# Minibinder design against the C11E3.02c MHD1 domain

The target was the MHD1 domain of uncharacterized protein C11E3.02c from *Schizosaccharomyces pombe*.

Target sequence: KDMLEIYSDLKQMIHVLQEYHNEEYRIGSFEGFFQPFIDSWLDNVEASAEQWFLRSLEKDNFDENSSEGQYSSSIVDLFHAFHQAFRTLEGFEWEDDLANARFFTRFFRVIYIVLSKYTQWT

Starting binder sequence: SSMSLKELKEKYPDDPKAVYKFIKENAKKMSKSEFKELKDFLEKRVKESKSPKYSMIYQLAYYLLGALRIADKLDEEIVKALEAKIEEHLNN

Predicted structure:
Amino acid sequence: KDMLEIYSDLKQMIHVLQEYHNEEYRIGSFEGFFQPFIDSWLDNVEASAEQWFLRSLEKDNFDENSSEGQYSSSIVDLFHAFHQAFRTLEGFEWEDDLANARFFTRFFRVIYIVLSKYTQWT
Amino acid sequence: SSMSLKELKEKYPDDPKAVYKFIKENAKKMSKSEFKELKDFLEKRVKESKSPKYSMIYQLAYYLLGALRIADKLDEEIVKALEAKIEEHLNN
């Protein structure tokens, strides 16, 4: 069973228990245990983005006749993958605001780096 | 004098520049309901746009709106970088 799937199941259970008992301390300790797995998942997002960027450059070298050449279909596909990653981050509903902001900072930096490389290439 | 979200959607249903301006002017004072409504609108624009350029700008606007959801915890440089990228593509 995937650790992020286990996280989602346990968070739902803890949320139900908190509605009956009003115990907020358990959420902080619970999230801390899973934080390394969120960071590992972000490592995979960063690696996948680089791989997708390299593949998009390979595809685009053969179709440069469009008036919107810098906006190829491969870059649209890449941003579709980013969109799904973004929704996954939102879905964690991470309650530690500073850690959550750190996760989104990592994600947005990946987008910025990829776009900067893509505009430099084209 | 500022435009409402309803007016934005009615007057500028497919205008990334108008949407970006709306986000910049309203993000800090947007209610949770308005925030969700604009997010849903942007998601629809991303999926339905036939222009790769417009689709990309709407995607960046969607990310900017998400960043502003947690802006008091984000490095201000990240928000400014997203804004700069949107403006770069709007001007090209």

All structures and binding outcomes here were predicted by computation, and none came from an experiment.

## 1. Pro52Leu, Lys53Gly and His89Lys

The first candidate combined Pro52Leu and Lys53Gly in binder helix 4 with His89Lys in helix 5. The starting design, which served as the reference, had no reliable docking position, so the original contacts were unknown. When these swaps were introduced, binding was predicted to weaken. The candidate could not be placed reliably either, leaving the loss unexplained, and it was dropped.

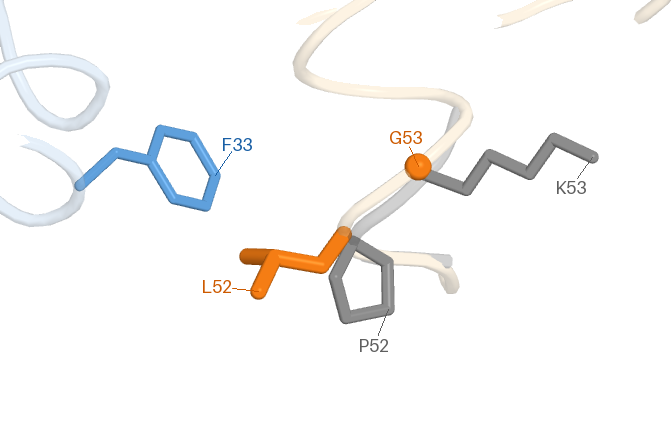
Pro52Leu and Lys53Gly with target Phe33, the old binder overlaid on the new pose (old side chains gray, new ones orange, target residues blue). In every panel, a dashed line is a polar contact in that particular model; only those that persist from model to model count as bonds in the text.

## 2. Ile70Arg

Ile70Arg put a long, positively charged side chain in place of a hydrophobic one in helix 4, whose partners were likewise unknown. With it in place, the binder appeared to match the reference in predicted binding. There was still no dependable complex to interpret, and the starting design stayed the reference.

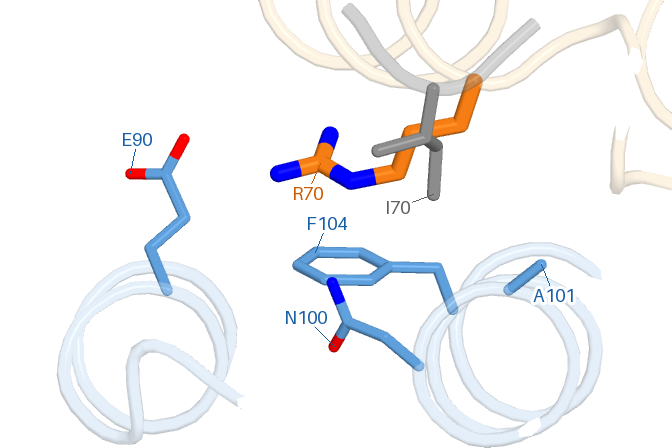
Ile70Arg with target Glu90, Asn100, Ala101 and Phe104.

## 3. Lys47Glu, Tyr63Phe and Gly66Glu

This candidate carried Lys47Glu in helix 3 and Tyr63Phe and Gly66Glu in helix 4, all at positions without established contacts. The computed outcome was a gain in binding, and the candidate became the reference.

The binder now docked in a defined way. Its Phe63 lay against target Phe82, His83, Phe86 and Ile111, a largely hydrophobic patch that may favor a ring without a hydroxyl. Binder Glu66 touched target Phe86 and Phe104, although near the like charge of target Glu90, while binder Glu47 made no consistent contact. No single swap could be credited.

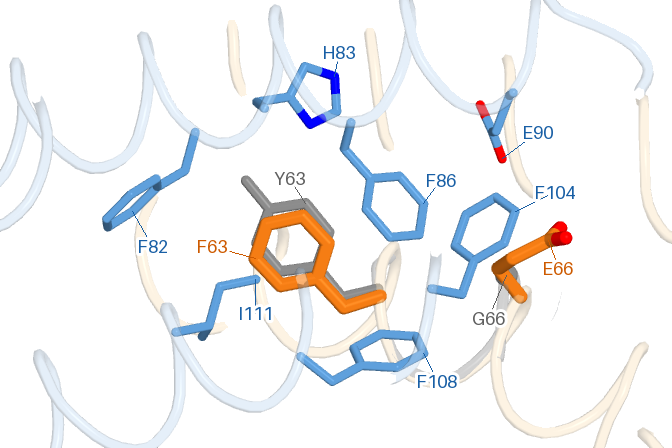
Tyr63Phe and Gly66Glu with target Phe82, His83, Phe86, Glu90, Phe104, Phe108 and Ile111.

## 4. Ser51Lys, Gln59Asp and Tyr62Ala

Ser51Lys altered a loop residue with no regular partner, while Gln59Asp and Tyr62Ala altered helix 4. Gln59 had touched target Phe79 and His80, hydrogen bonding to the latter's backbone. Tyr62 had covered target His83, Phe86, Arg87 and Glu90, with a hydrogen bond to that glutamate.

In this variant, predicted recognition of the target was far poorer than in the reference, and the swaps were discarded. The docking became uncertain. Removing a large ring or placing a carboxylate beside target Phe79 could each have contributed.

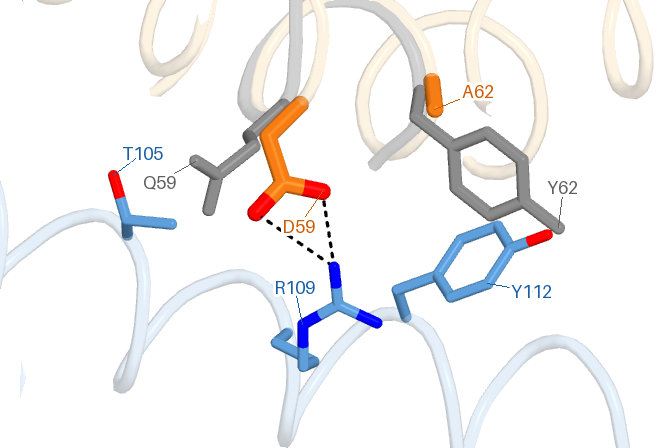
Gln59Asp and Tyr62Ala with target Thr105, Arg109 and Tyr112, the old binder overlaid on the new pose.

## 5. Tyr62Phe

Tyr62Phe kept the helix 4 ring but removed the hydroxyl that could bond to target Glu90. With this swap made, the binder was expected to bind about equally well. Phe62 still rested on target His83 and Phe86 but no longer reached Arg87 or Glu90, suggesting that the hydrogen bond added little. The reference kept its tyrosine.

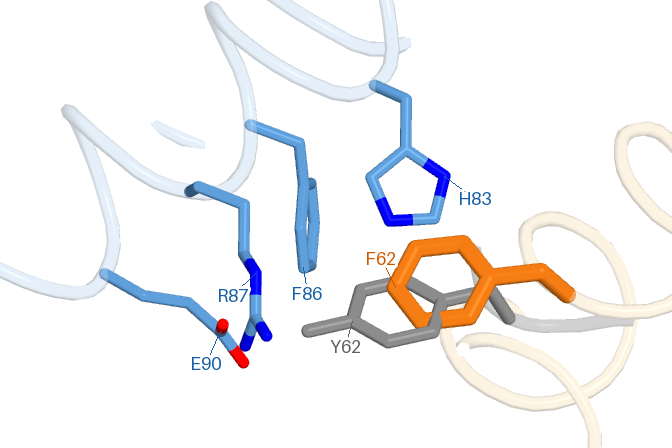
Tyr62Phe with target His83, Phe86, Arg87 and Glu90.

## 6. Ile78Tyr

Ile78Tyr enlarged a helix 5 residue that had sat against target Thr105 and Phe108. Once it was introduced, modelled binding weakened sharply. No trustworthy pose remained, perhaps because the long, rigid ring did not fit the space occupied by isoleucine in this arrangement. Ile78 was retained.

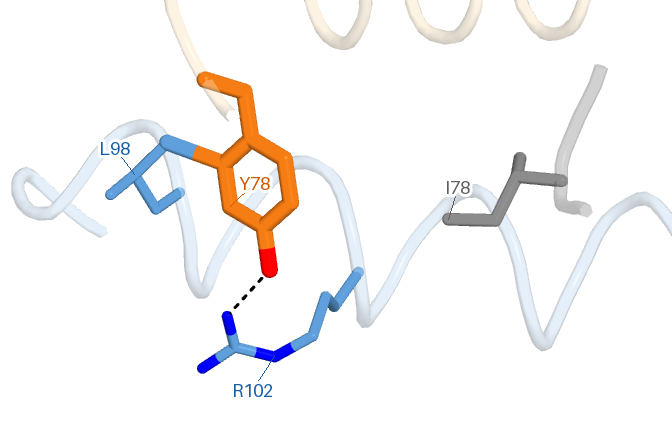
Ile78Tyr with target Leu98 and Arg102, the old binder overlaid on the new pose.

## 7. Ser51Arg, Met56Leu and Glu66Ile

The loop swap Ser51Arg came with Met56Leu and Glu66Ile in helix 4. Ser51 had lacked a steady partner, Met56 had touched target Tyr71 and Phe79, and Glu66 had touched target Phe86 and Phe104. With all three in place, the binder was predicted to underperform the reference and was set aside. Its placement was unreliable. Branched side chains may have fitted less well than the flexible originals, but the effects could not be separated.

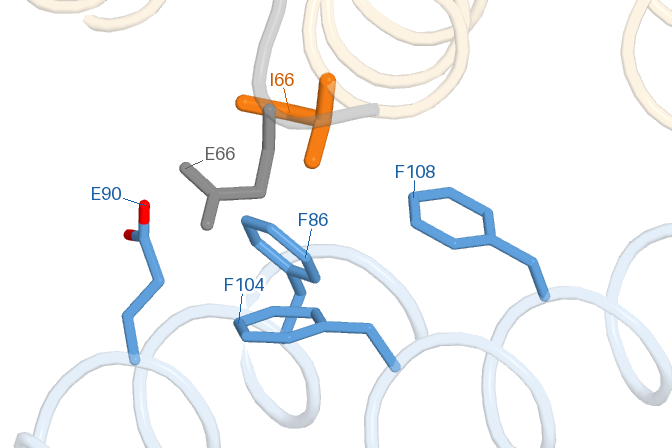
Glu66Ile with target Phe86, Glu90, Phe104 and Phe108.

## 8. Glu66Ser

Glu66Ser shortened the side chain lying across target Phe86 and Phe104 and removed its negative charge from beside target Glu90. The predicted outcome was a loss of binding, so Glu66 stayed. Ser66 kept the contact with target Phe86 and hydrogen bonded to Glu90, but fell short of Phe104. Reach across the aromatic surface may have mattered more than relief of charge repulsion.

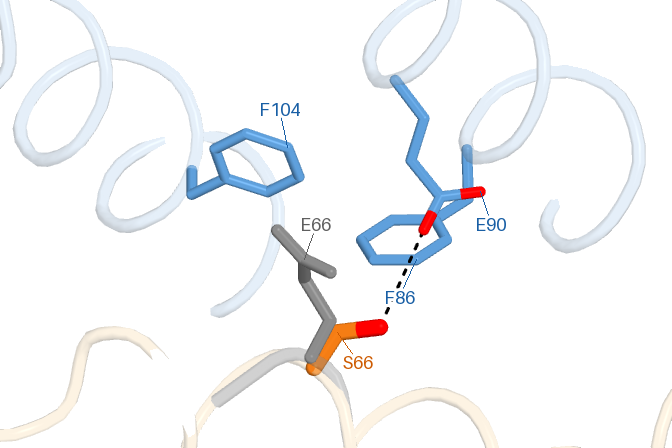
Glu66Ser with target Phe86, Glu90 and Phe104.

## 9. Ala81Lys

Ala81Lys lengthened a helix 5 residue that had touched target Tyr112. In this variant, computed recognition was about equal to that of the reference. Lys81 kept that contact but approached the like charge of target Arg109. The pose shifted, trading the salt bridges of binder Lys39 and Glu43 for packing of helix 3 against target Val76 and Phe79. These changes may have cancelled out, and the swap was not kept.

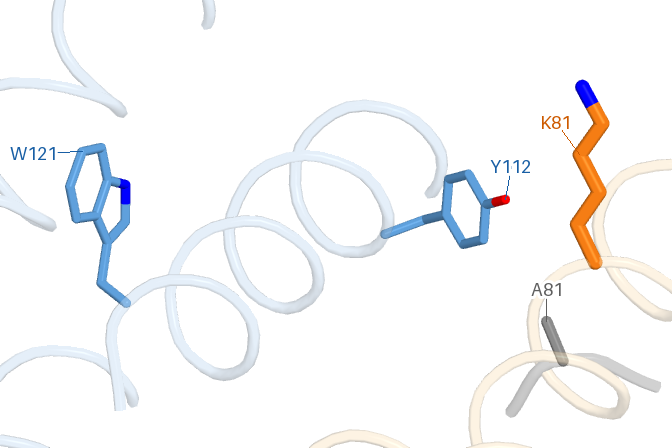
Ala81Lys with target Tyr112 and Trp121.

## 10. Asp40Glu

Asp40Glu added one methylene to a helix 3 residue with no persistent target contact. With this swap made, the binder was predicted to bind worse. Its position on the target became uncertain, which the contacts did not explain. The reference was unchanged.

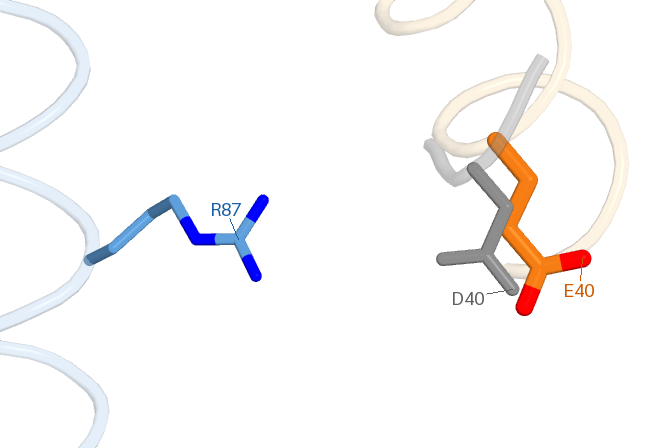
Asp40Glu with target Arg87.

## 11. Met56Ile, Glu66Gly and Glu87Lys

In helix 4, Met56Ile changed the residue against target Tyr71 and Phe79, and Glu66Gly removed the side chain against target Phe86 and Phe104. Glu87Lys reversed a helix 5 charge with no steady partner. When the three were introduced, predicted binding weakened greatly, and none was carried forward. No dependable complex emerged. Lost packing at binder position 66 would agree with the serine result, and glycine also tends to destabilize helices, but the other swaps may have shared the blame.

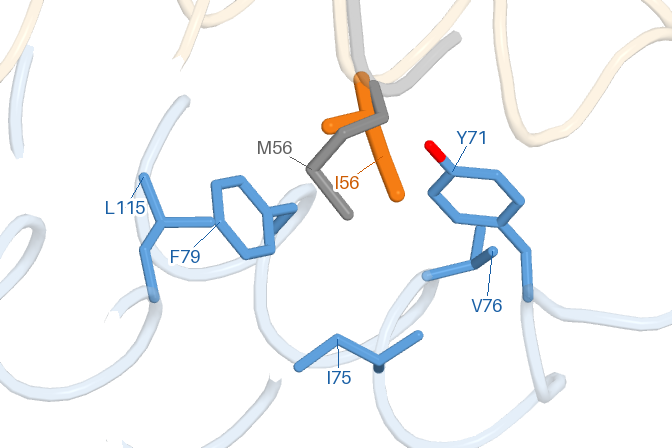
Met56Ile with target Tyr71, Ile75, Val76, Phe79 and Leu115.

## 12. Pro52Leu

Pro52Leu replaced the proline at the start of helix 4, which had rested on target Tyr71. With leucine in place, the binder fell far short of the reference in predicted binding and could no longer be docked with confidence. Proline may both help start the helix and offer a compact surface to the tyrosine ring. It was retained.

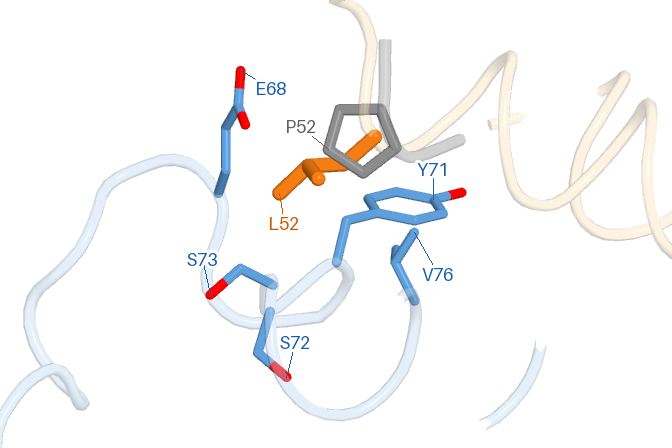
Pro52Leu with target Glu68, Tyr71, Ser72, Ser73 and Val76.

## 13. Ile70Arg

Ile70Arg was tried on the reference from candidate 3, where Ile70 touched target Phe104. The outcome was a large gain in predicted binding, and this candidate became the reference.

Arg70 also lay against target Phe104. Elsewhere, binder Leu60 and Phe63 reached target Phe79, Phe63 added target Phe107, and binder Tyr62 lost its contact with target Glu90. Arginine can pack against a ring while bringing positive charge to an acidic neighborhood, which may have helped, although it formed no salt bridge with the target here. Its neutral result in candidate 2 suggested that the benefit depended on the swaps adopted since.

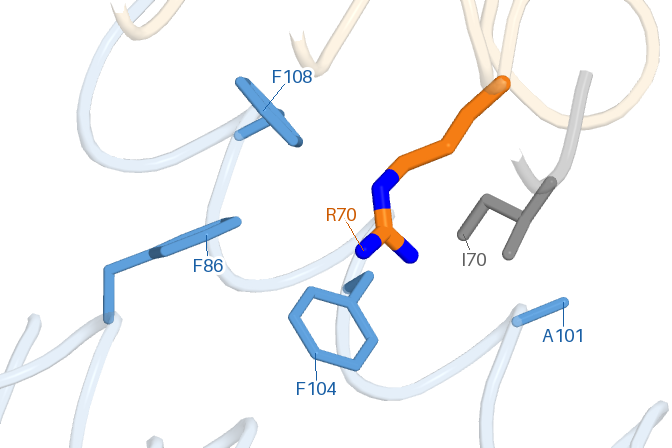
Ile70Arg with target Phe86, Ala101, Phe104 and Phe108.

## 14. Gln59Phe

Gln59Phe replaced a helix 4 amide that had touched target Phe79 and hydrogen bonded to the backbone of target Val76 and His80. In this variant, predicted recognition was slightly improved, making it the new reference.

Phe59 settled among target Ile75, Leu78, Phe79, Phe82 and Leu115, and the pose shifted. Binder Glu43 and Val46 met target Phe79, and binder Glu47 hydrogen bonded to target His80. Target Glu90 now formed a salt bridge with binder Arg70 instead of Lys39, while target His83 lost its hydrogen bond to binder Glu43. The lost polar contacts may have offset much of the added hydrophobic packing.

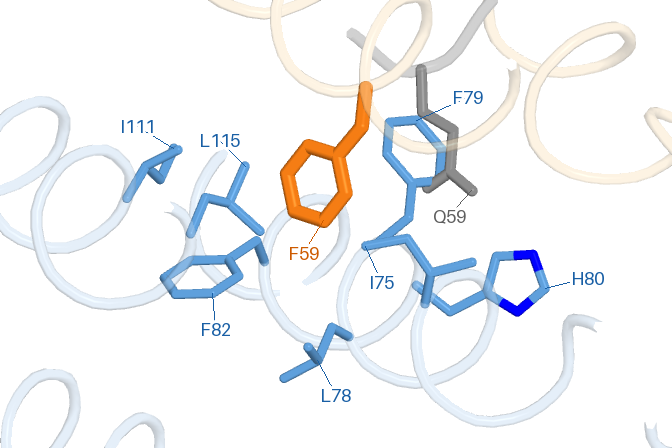
Gln59Phe with target Ile75, Leu78, Phe79, His80, Phe82, Ile111 and Leu115.

## 15. Met56Tyr, Leu74Glu and Ile78Tyr

This candidate combined Met56Tyr in helix 4, Leu74Glu in the following loop and Ile78Tyr in helix 5. Met56 had touched target Ile75, Leu115, Tyr118 and Thr119. Leu74 had met target Ala101 and Phe108, and Ile78 had met target Thr105, Phe108 and Arg109. With these swaps made, the binder was expected to bind worse, and the reference stood.

Both tyrosines kept the earlier contacts, with Tyr56 adding a hydrogen bond to the backbone of target Leu115 and Tyr78 reaching target Tyr112. Binder Glu74 only grazed target Thr105, and binder Arg70 lost its salt bridge. Losing leucine's hydrophobic packing was a plausible cause, though Ile78Tyr had also fared badly alone.

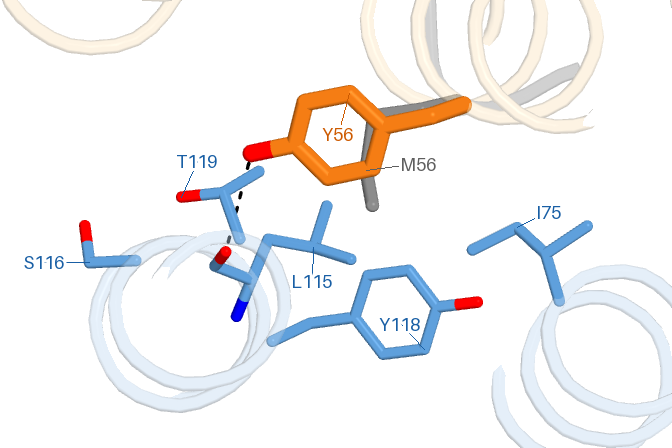
Met56Tyr with target Ile75, Leu115, Ser116, Tyr118 and Thr119.

## The resulting design

Candidate 14 was the best overall, with far better predicted binding than the start and a confidently modelled interface. It carried Lys47Glu, Gln59Phe, Tyr63Phe, Gly66Glu and Ile70Arg.

Final binder sequence: SSMSLKELKEKYPDDPKAVYKFIKENAKKMSKSEFKELKDFLEKRVEESKSPKYSMIYFLAYFLLEALRRADKLDEEIVKALEAKIEEHLNN

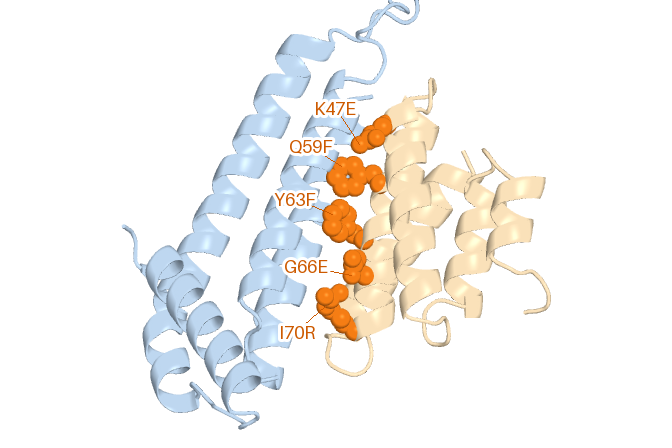
The whole final complex, with the target pale blue, the binder pale orange and side chains that differ from the start as orange spheres.

## What the target wanted from a binder

The predictions favored an aromatic face on binder helix 4, with Phe59 and Phe63 covering the hydrophobic surface around target Phe79 and Phe82. Either tyrosine or phenylalanine served at binder position 62. Long side chains suited the region around target Phe104, where glutamate beat serine at binder position 66 and arginine beat isoleucine at 70 once the docking was defined. On the flanks, the favored design kept Pro52 against target Tyr71, Met56 against target Ile75 and Leu115, and Leu74 and Ile78 against target Phe108.

The predictions argued most clearly against the binder swaps Pro52Leu and Ile78Tyr, followed by Glu66Ser and the unexplained Asp40Glu. Acidic residues at binder positions 59 or 74, alanine at 62 and replacements for Met56 were disfavored only in combinations, so those warnings were less certain. An added hydrogen bond did not improve predicted binding in the candidates that also lost a side chain's packing against target Phe104 or Phe108.